Researcher: The target is the HRDC domain of ribonuclease D from Gluconacetobacter diazotrophicus: NRRMLGVLRAITAWREREAQRVNVPRQRLLKDESLLEIAATAPADVDALARIRGVSRGFAEGKSGTGILEAVAAARALPDGA

The starting antibody Fv, numbered sequentially along each chain, is: VH: QVQLQESGPGLVKPSETLSLTCTVSGFSSSSFAVHWVRQAPGKGLEWLGVILLSGSTTYNTPFTSRLTISVDTSKNQFSLKLSSVTAADTAVYYCARHTMDDEMHWGQGTLVTVSS VL: EIVLTQSPDFQSVTPKEKVTITCRASQSGISQLHWYQQKPDQSPKLLIKHASERASGIPSRFSGSGSGTDFTLTINSLEAEDAATYYCQQHITYDLTFGQGTKLEIK

A model of the two together, with the target as the first chain:
């Protein structure tokens, strides 16, 4: 749906920026399967994020998890049609 | 690597406040959440709570009225305060964090004895 | 809230024997069930993550299995250094929930 696509765009952009910043392949940072599940579930907190397959607790509780949660929150806050 | 080291008074009198610090080395305290876990002598592990990067805390239900977990990023330290202690609070206290491979890295632990 | 019940609480074992420890959860749907080893005066060490996946550096004699509410840690050929207390642990909420522990001693 449109909200899921908005979240997907936001976390995909986050992954590209972060992968470049830390100089690793994007799939090593966060696999496509996990990224799609994040978009579908739109986790609101660390616990919900950590339940996603391929997302460890350390990732969810660290800077990467914080960045993803902020991106999801920002995407959900956008008006419909954005 | 990241190292966590607990420190505190060792002995605390009943009804007083137990205060511990967890000093982080090898990494910034702003990079991960810290959990606190304790273990009474001869007993199992008991989770106390967590502080997230946002500063948000979650405490195990029996401790919600007595426990405060905080962080001072300028000192690279996490803190635990447990008020109104009794002998039941005698335990080894650990700070710990989750790693990227789903392990918890634990500090060495510090024994706190609550006794008159 | 989730309660993890381990069995047995204690077992005296002979080296080279197979040891089985169980962990039963009060609710199903646990996907983050882990097993830890703790030796005296040491912090816990991860053995098995996600019910069946050995942590890095863990000998192949350790294995885990189970799903739903019933989980098992197996040590296929016990060595003297395996004398320790073993805990199962789960994350469904922010809570870290531990089983009560299983102590293994060597005969």
């Amino acid at each position: 749906n449109r909200r899921m696509l908005g979240v997907l765009r936001a976390i995909t952009a986050w992954r590209e920026r972060e992968a470049q910043r830390v100089n690793v392949p994007r799939q090593r940072l966060l696999k496509d399967e996990s990224l799609l599940e994040i978009a579908a579930t739109a986790p609101a907190d660390v616990d919900a994020l950590a339940r996603i397959r391929g997302v460890s607790r350390g990732f969810a509780e660290g800077k990467s998890g914080t960045g993803i949660l902020e991106a999801v929150a920002a995407a959900r806050a956008l008006p419909d049609g954005a | 690597q990241v190292q966590l080291q607990e420190s505190g008074p060792g002995l605390v009198k009943p009804s007083e406040t137990l205060s511990l610090t967890c000093t982080v080395s090898g990494f910034s305290s702003s990079s991960f959440a810290v959990h606190w876990v304790r273990q009474a002598p001869g007993k199992g592990l008991e989770w106390l709570g967590v502080i997230l990067l946002s500063g948000s805390t979650t405490y195990n239900t029996p401790f919600t009225s007595r426990l405060t977990i905080s962080v001072d990023t300028s000192k690279n330290q996490f803190s635990l305060k447990l008020s109104s202690v009794t002998a039941a609070d005698t335990a080894v206290y650990y700070c710990a964090r989750h790693t990227m491979d789903d392990e918890m890295h634990w500090g060495q632990g510090t024994l706190v004895t609550v006794s008159s | 809230e989730i309660v993890l019940t381990q069995s047995p609480d204690f077992q005296s074992v002979t080296p080279k024997e197979k040891v089985t420890i169980t962990c039963r959860a009060s609710q199903s749907g646990i996907s983050q069930l882990h097993w830890y080893q703790q030796k005296p005066d040491q912090s816990p060490k991860l053995l098995i993550k996600h019910a069946s996946e050995r942590a890095s550096g863990i000998p192949s004699r350790f294995s885990g299995s189970g799903s739903g509410t019933d989980f098992t840690l197996t040590i296929n050929s016990l060595e003297a250094e395996d004398a320790a207390t073993y805990y199962c642990q789960q994350h469904i909420t922010y809570d870290l929930t531990f089983g009560q522990g299983t102590k293994l001693e060597i005969k």

Modeller: The complexes are computer models, and the binding outcomes drawn from them are predictions, not measurements.

Researcher: The first mutant changes VH serine 31 to aspartate, VH histidine 98 to tyrosine, VL histidine 91 to serine and VL threonine 93 to glycine. Both histidines lie against target Arg57, with VH His98 hydrogen-bonding to target Glu61 and VL His91 to Arg57. The other two only graze the target. Which way would binding move?

Modeller: Upward, most likely. VH Asp31 settles against target Gly62 and Lys63, displacing those contacts from VH Leu53 as the pose shifts. VH Tyr98 keeps the packing, and VL Gly93 makes backbone hydrogen bonds to target Asp47 and Arg57. These may outweigh the lost histidine bonds, though no edit is isolated. All four enter the parent sequence.

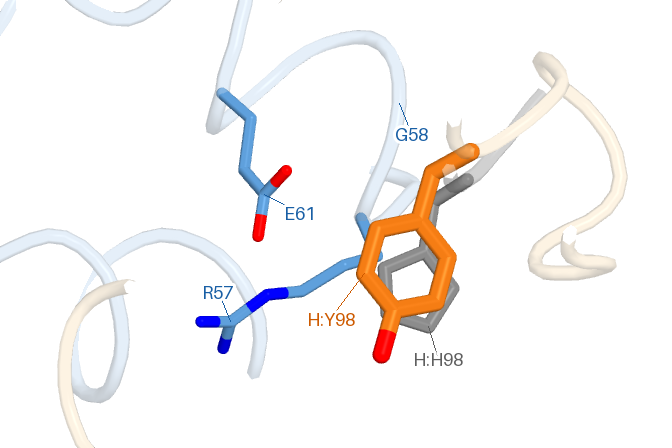
VH histidine 98 to tyrosine, with the old side chain gray, the new one orange, and target Arg57, Gly58 and Glu61 blue. Each close-up shows one of several predicted models, with close polar atoms joined by dashes; the text counts only contacts that most of the models share.

Researcher: VH Asp102 touches target Ser56 and bonds to the Arg57 backbone, while VL Ser31 bonds to target Arg51. True or false: VH aspartate 102 to glutamate with VL serine 31 to tyrosine changes binding very little.

Modeller: True, as predicted, so the parent sequence stays. In a shifted pose, the tyrosine bonds to the target backbone at Arg51 and Arg53, but the glutamate loses the Arg57 bond. Gains and losses plausibly cancel.

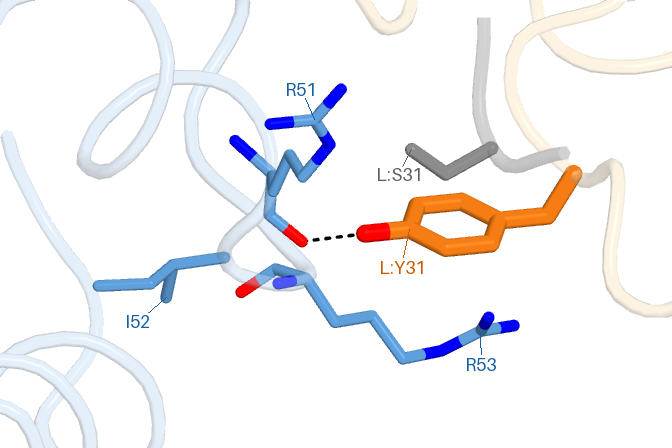
VL serine 31 to tyrosine near target Arg51 and Arg53, with the old binder overlaid on the new pose.

Researcher: Take VH phenylalanine 32 to asparagine, VH histidine 35 to asparagine, VH aspartate 102 to valine and VL serine 31 to tryptophan. The phenylalanine brushes target Gly62, and the others hydrogen-bond to target Glu61, Arg57 and Arg51, respectively. True or false: this favors binding.

Modeller: False; predicted binding is far worse. No reliable pose emerges, so blaming the removal of those bonding side chains is only an inference.

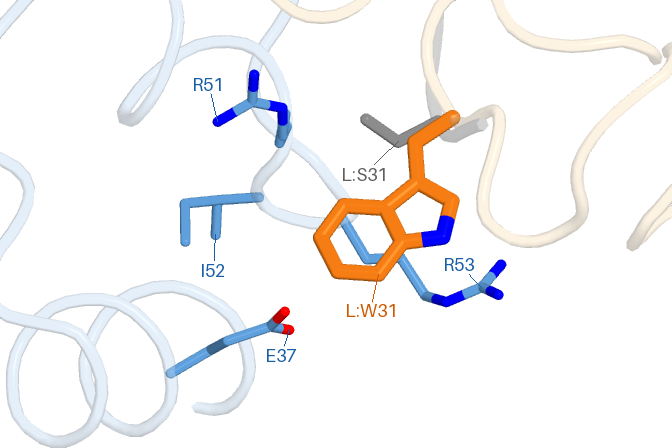
VL serine 31 to tryptophan near target Glu37, Arg51 and Arg53, with the old binder overlaid on the new pose.

Researcher: VH Met100 rests on target Phe59 and makes a backbone bond to Ser56. VL Gly93 has its bonds to target Asp47 and Arg57. How do VH methionine 100 to leucine and VL glycine 93 to asparagine affect the bound state?

Modeller: The modelled complex is destabilised. Those contacts survive, while the leucine adds target Gly58 and the asparagine target Asp45, so the contacts don't explain the loss.

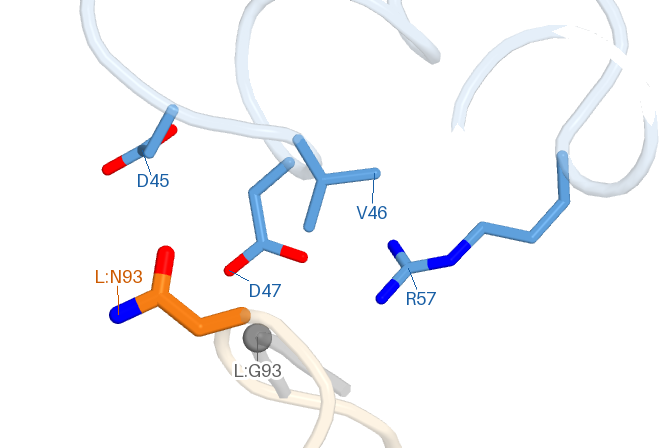
VL glycine 93 to asparagine beside target Asp45, Asp47 and Arg57.

Researcher: Consider VH alanine 33 to glycine, VH serine 56 to arginine, VL glutamine 32 to tyrosine and VL isoleucine 92 to tyrosine. The alanine sits against target Glu61 and the glutamine against Arg57. The isoleucine skims target Asp47, and the serine has no lasting contact. Does binding improve?

Modeller: No, it is predicted to be much worse, with no dependable pose. Two added aromatic rings might crowd the area around target Arg57, but the edits can't be separated.

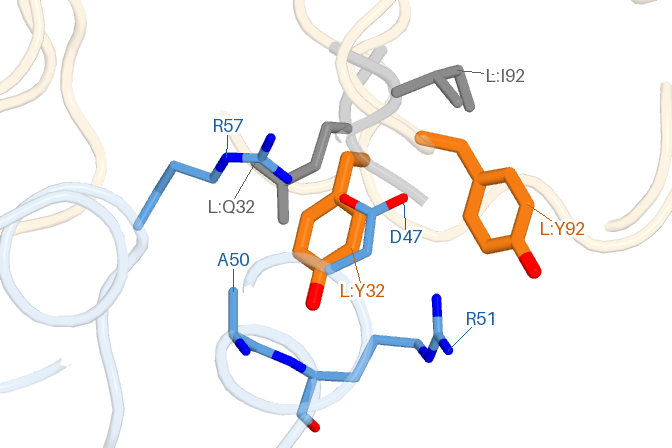
VL glutamine 32 to tyrosine and isoleucine 92 to tyrosine near target Asp47, Arg51 and Arg57.

Researcher: VH Asp31 leans on target Gly62 and Lys63, and VH Met100 on target Phe59. If the parent sequence acquires VH aspartate 31 to asparagine and methionine 100 to glutamate, where does binding go?

Modeller: Downward, most likely. The pose is uncertain, but placing a charge against the hydrophobic Phe59 ring could be costly.

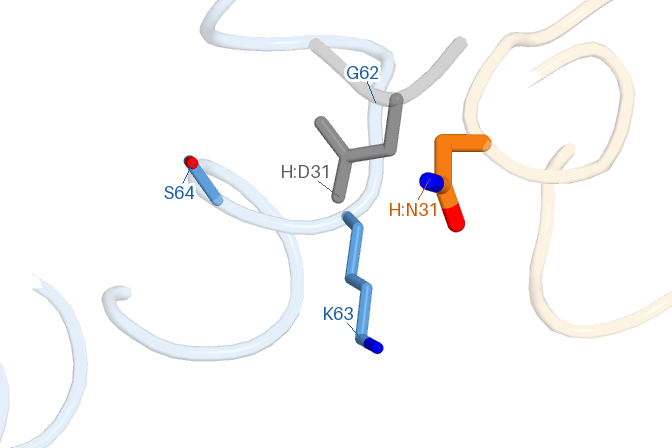
VH aspartate 31 to asparagine beside target Gly62, Lys63 and Ser64.

Researcher: Next come VH leucine 52 to threonine, VH threonine 99 to tryptophan, VL glutamine 32 to proline and VL glycine 93 to arginine. On the target, the leucine grazes Glu61 and Thr66, the threonine grazes Ser56 and Gly58, and both VL residues engage Arg57. True or false: binding changes very little.

Modeller: False; computed binding deteriorates. VL Arg93 forms a salt bridge with target Asp45, but VL Pro32 leaves Arg57, VH Met100 leaves Phe59, and both new VH side chains stay peripheral. The lost packing may outweigh the bridge.

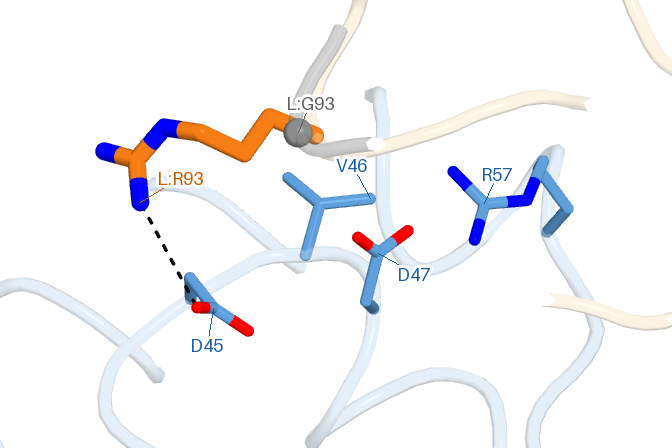
VL glycine 93 to arginine beside target Asp45, Asp47 and Arg57.

Researcher: Now VH aspartate 31 to glutamine, VH methionine 100 to leucine, VH aspartate 102 to serine and VL serine 31 to tryptophan. Their present target partners include Lys63, Phe59, Arg57 and Arg51, respectively. True or false: this favors binding.

Modeller: False; predicted binding is about the same, and the parent sequence stays. In a different pose, VH Gln31 and Leu100 disengage, VH Ser102 bonds to target Ser56, and the tryptophan lies along target Ile52 to Val55. Its broad ring may compensate for the losses.

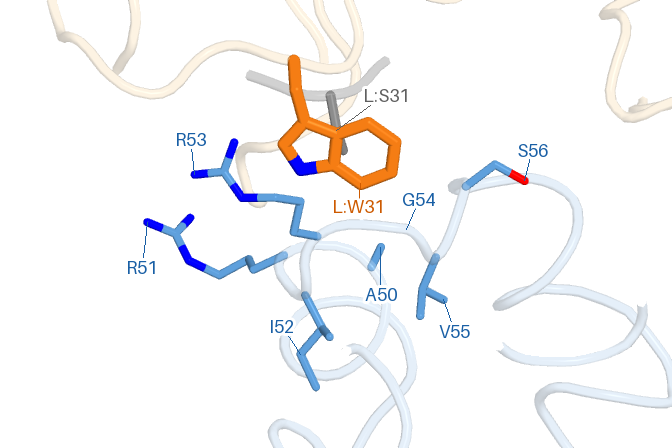
VL serine 31 to tryptophan along target Ala50 to Ser56, with the old binder overlaid on the new pose.

Researcher: Within VH, take alanine 33 to glycine, threonine 99 to aspartate, methionine 100 to leucine and aspartate 101 to asparagine. The alanine meets target Glu61 and the methionine Phe59, while the others touch little or nothing. What happens to the bound state?

Modeller: It is strongly destabilised in the prediction. Without a trustworthy pose, contacts can't identify the cause.

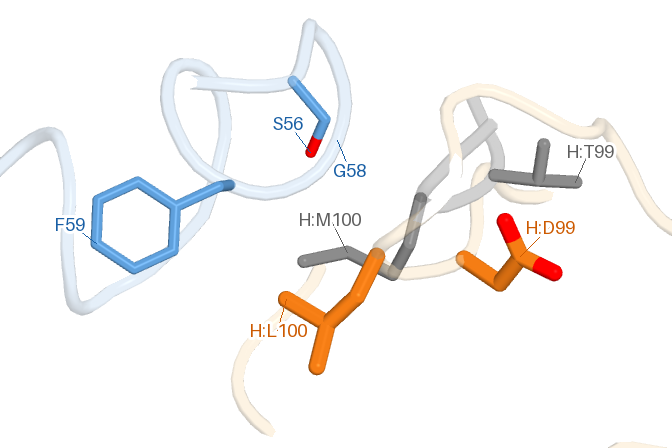
VH methionine 100 to leucine and threonine 99 to aspartate near target Ser56, Gly58 and Phe59.

Researcher: VH His35 hydrogen-bonds to target Glu61. Does histidine 35 to lysine alone improve binding?

Modeller: No, it is predicted to be slightly worse, despite a new salt bridge to Glu61. Stripping water from a flexible, charged side chain and fixing it in place may cost more than the bridge returns.

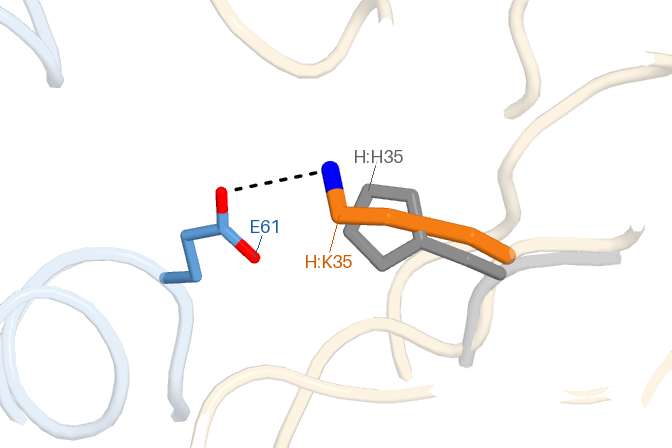
VH histidine 35 to lysine beside target Glu61.

Researcher: VL Gln32 lies against target Arg57. With glutamine 32 to glutamate, which way would binding move?

Modeller: Downward, most likely. The pose shifts, and the glutamate only skims target Ala50 and Arg57, forming no salt bridge. A neutral amide seems to suit this spot better than an unpaired charge.

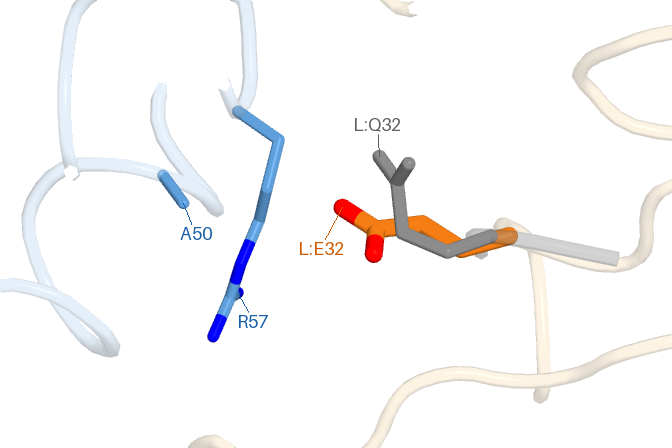
VL glutamine 32 to glutamate near target Ala50 and Arg57, with the old binder overlaid on the new pose.

Researcher: VH Ala33 sits against target Glu61. True or false: alanine 33 to histidine changes binding very little.

Modeller: False; predicted binding falls sharply, and no convincing pose remains. There is probably no room for a ring here.

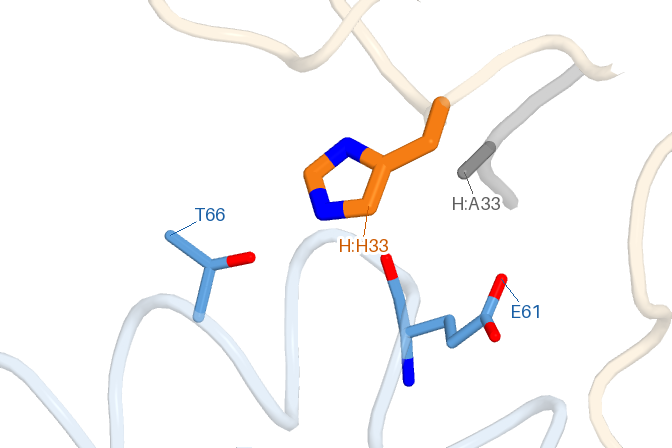
VH alanine 33 to histidine near target Glu61 and Thr66.

Researcher: That alanine touches Glu61, whereas VH Leu53 has no stable target contact. True or false: VH alanine 33 to glycine with leucine 53 to alanine favors binding.

Modeller: True in the prediction, and both join the parent sequence. The pose shifts, and VH Ala53 forms a backbone-to-backbone hydrogen bond with target Glu61 and rests on Gly62. VH Gly33 makes only light contact, but VH His35 and Leu52 now press against Glu61. The smaller pair probably lets these loops approach more closely.

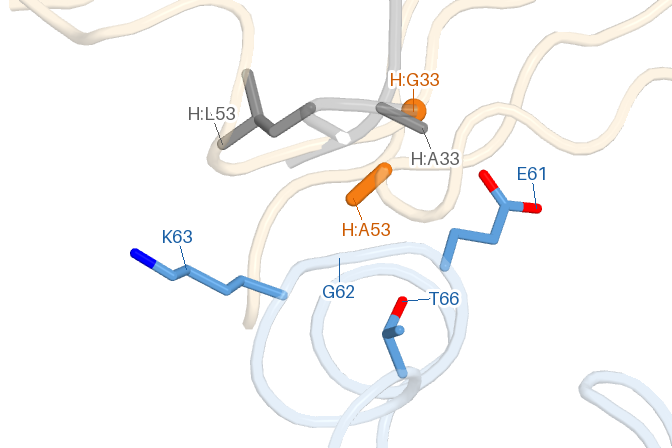
VH leucine 53 to alanine and alanine 33 to glycine near target Glu61, Gly62 and Lys63.

Researcher: VH Asp31 now bonds to target Lys63, backbone to backbone. How does aspartate 31 to glutamine affect the bound state?

Modeller: Its predicted stability is essentially unaltered, so aspartate stays. Glutamine keeps the same bond, which presumably depends little on the side chain.

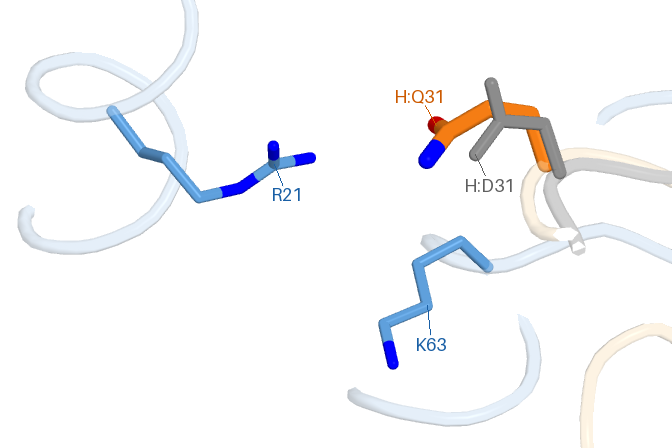
VH aspartate 31 to glutamine near target Arg21 and Lys63.

Researcher: VL Gly93 makes backbone bonds to target Asp47 and Arg57. Does glycine 93 to glutamate improve binding?

Modeller: Yes, by a large predicted margin, and the edit is kept. The glutamate gives up those bonds and lies against Asp47. New hydrogen bonds link VL Gln32 to the target Ala50 backbone, and the VL Ser91 and Ile92 backbones to target Arg57 and Arg51, although VH loses some contact with Gly58 and Glu61. Two acids are unlikely to attract, so the gain probably comes from rearranged neighbours.

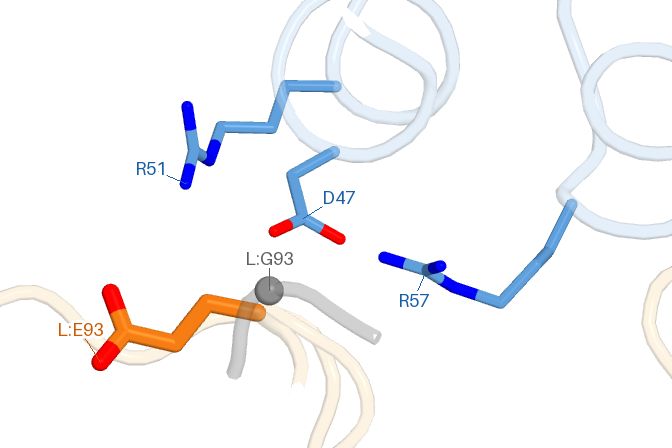
VL glycine 93 to glutamate beside target Asp47, Arg51 and Arg57.

Researcher: Which design is best overall?

Modeller: It carries VH Asp31, Gly33, Ala53 and Tyr98 with VL Ser91 and Glu93, and is predicted to bind far better than the start: VH: QVQLQESGPGLVKPSETLSLTCTVSGFSSSDFGVHWVRQAPGKGLEWLGVILASGSTTYNTPFTSRLTISVDTSKNQFSLKLSSVTAADTAVYYCARYTMDDEMHWGQGTLVTVSS VL: EIVLTQSPDFQSVTPKEKVTITCRASQSGISQLHWYQQKPDQSPKLLIKHASERASGIPSRFSGSGSGTDFTLTINSLEAEDAATYYCQQSIEYDLTFGQGTKLEIK

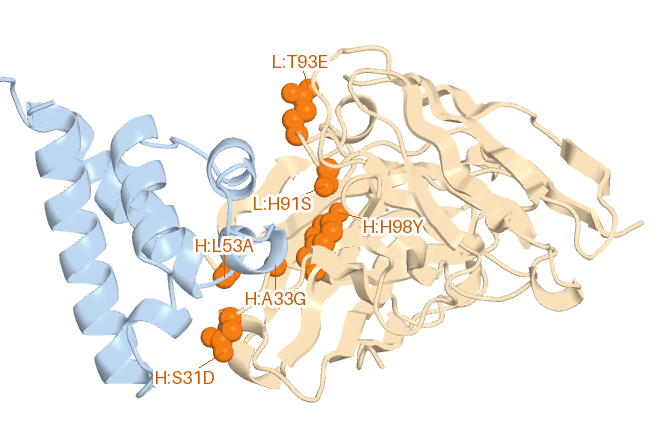
The final complex, with the target pale blue, the binder pale orange and side chains that differ from the start as orange spheres.

Researcher: What does this target want from a binder?

Modeller: The predictions favor a close fit around target Arg57 and Glu61, rich in backbone hydrogen bonds. In VH, that means His35 bonding to Glu61, Leu52 against Val46 and Glu61, and small residues paired at 33 and 53. Aromatic VH Tyr98 covers Arg57, hydrophobic Met100 meets target Phe59, and Asp102 holds the Arg57 backbone.

In VL, they favor neutral Gln32, glutamate at 93, backbones at 91 and 92 bonding to the target's arginines, and Tyr94 bonding to both Arg57 and Glu61.

They disfavor bulk at VH 33, an acid at VL 32 and, mildly, lysine at VH 35. A new salt bridge is no guarantee of better predicted binding.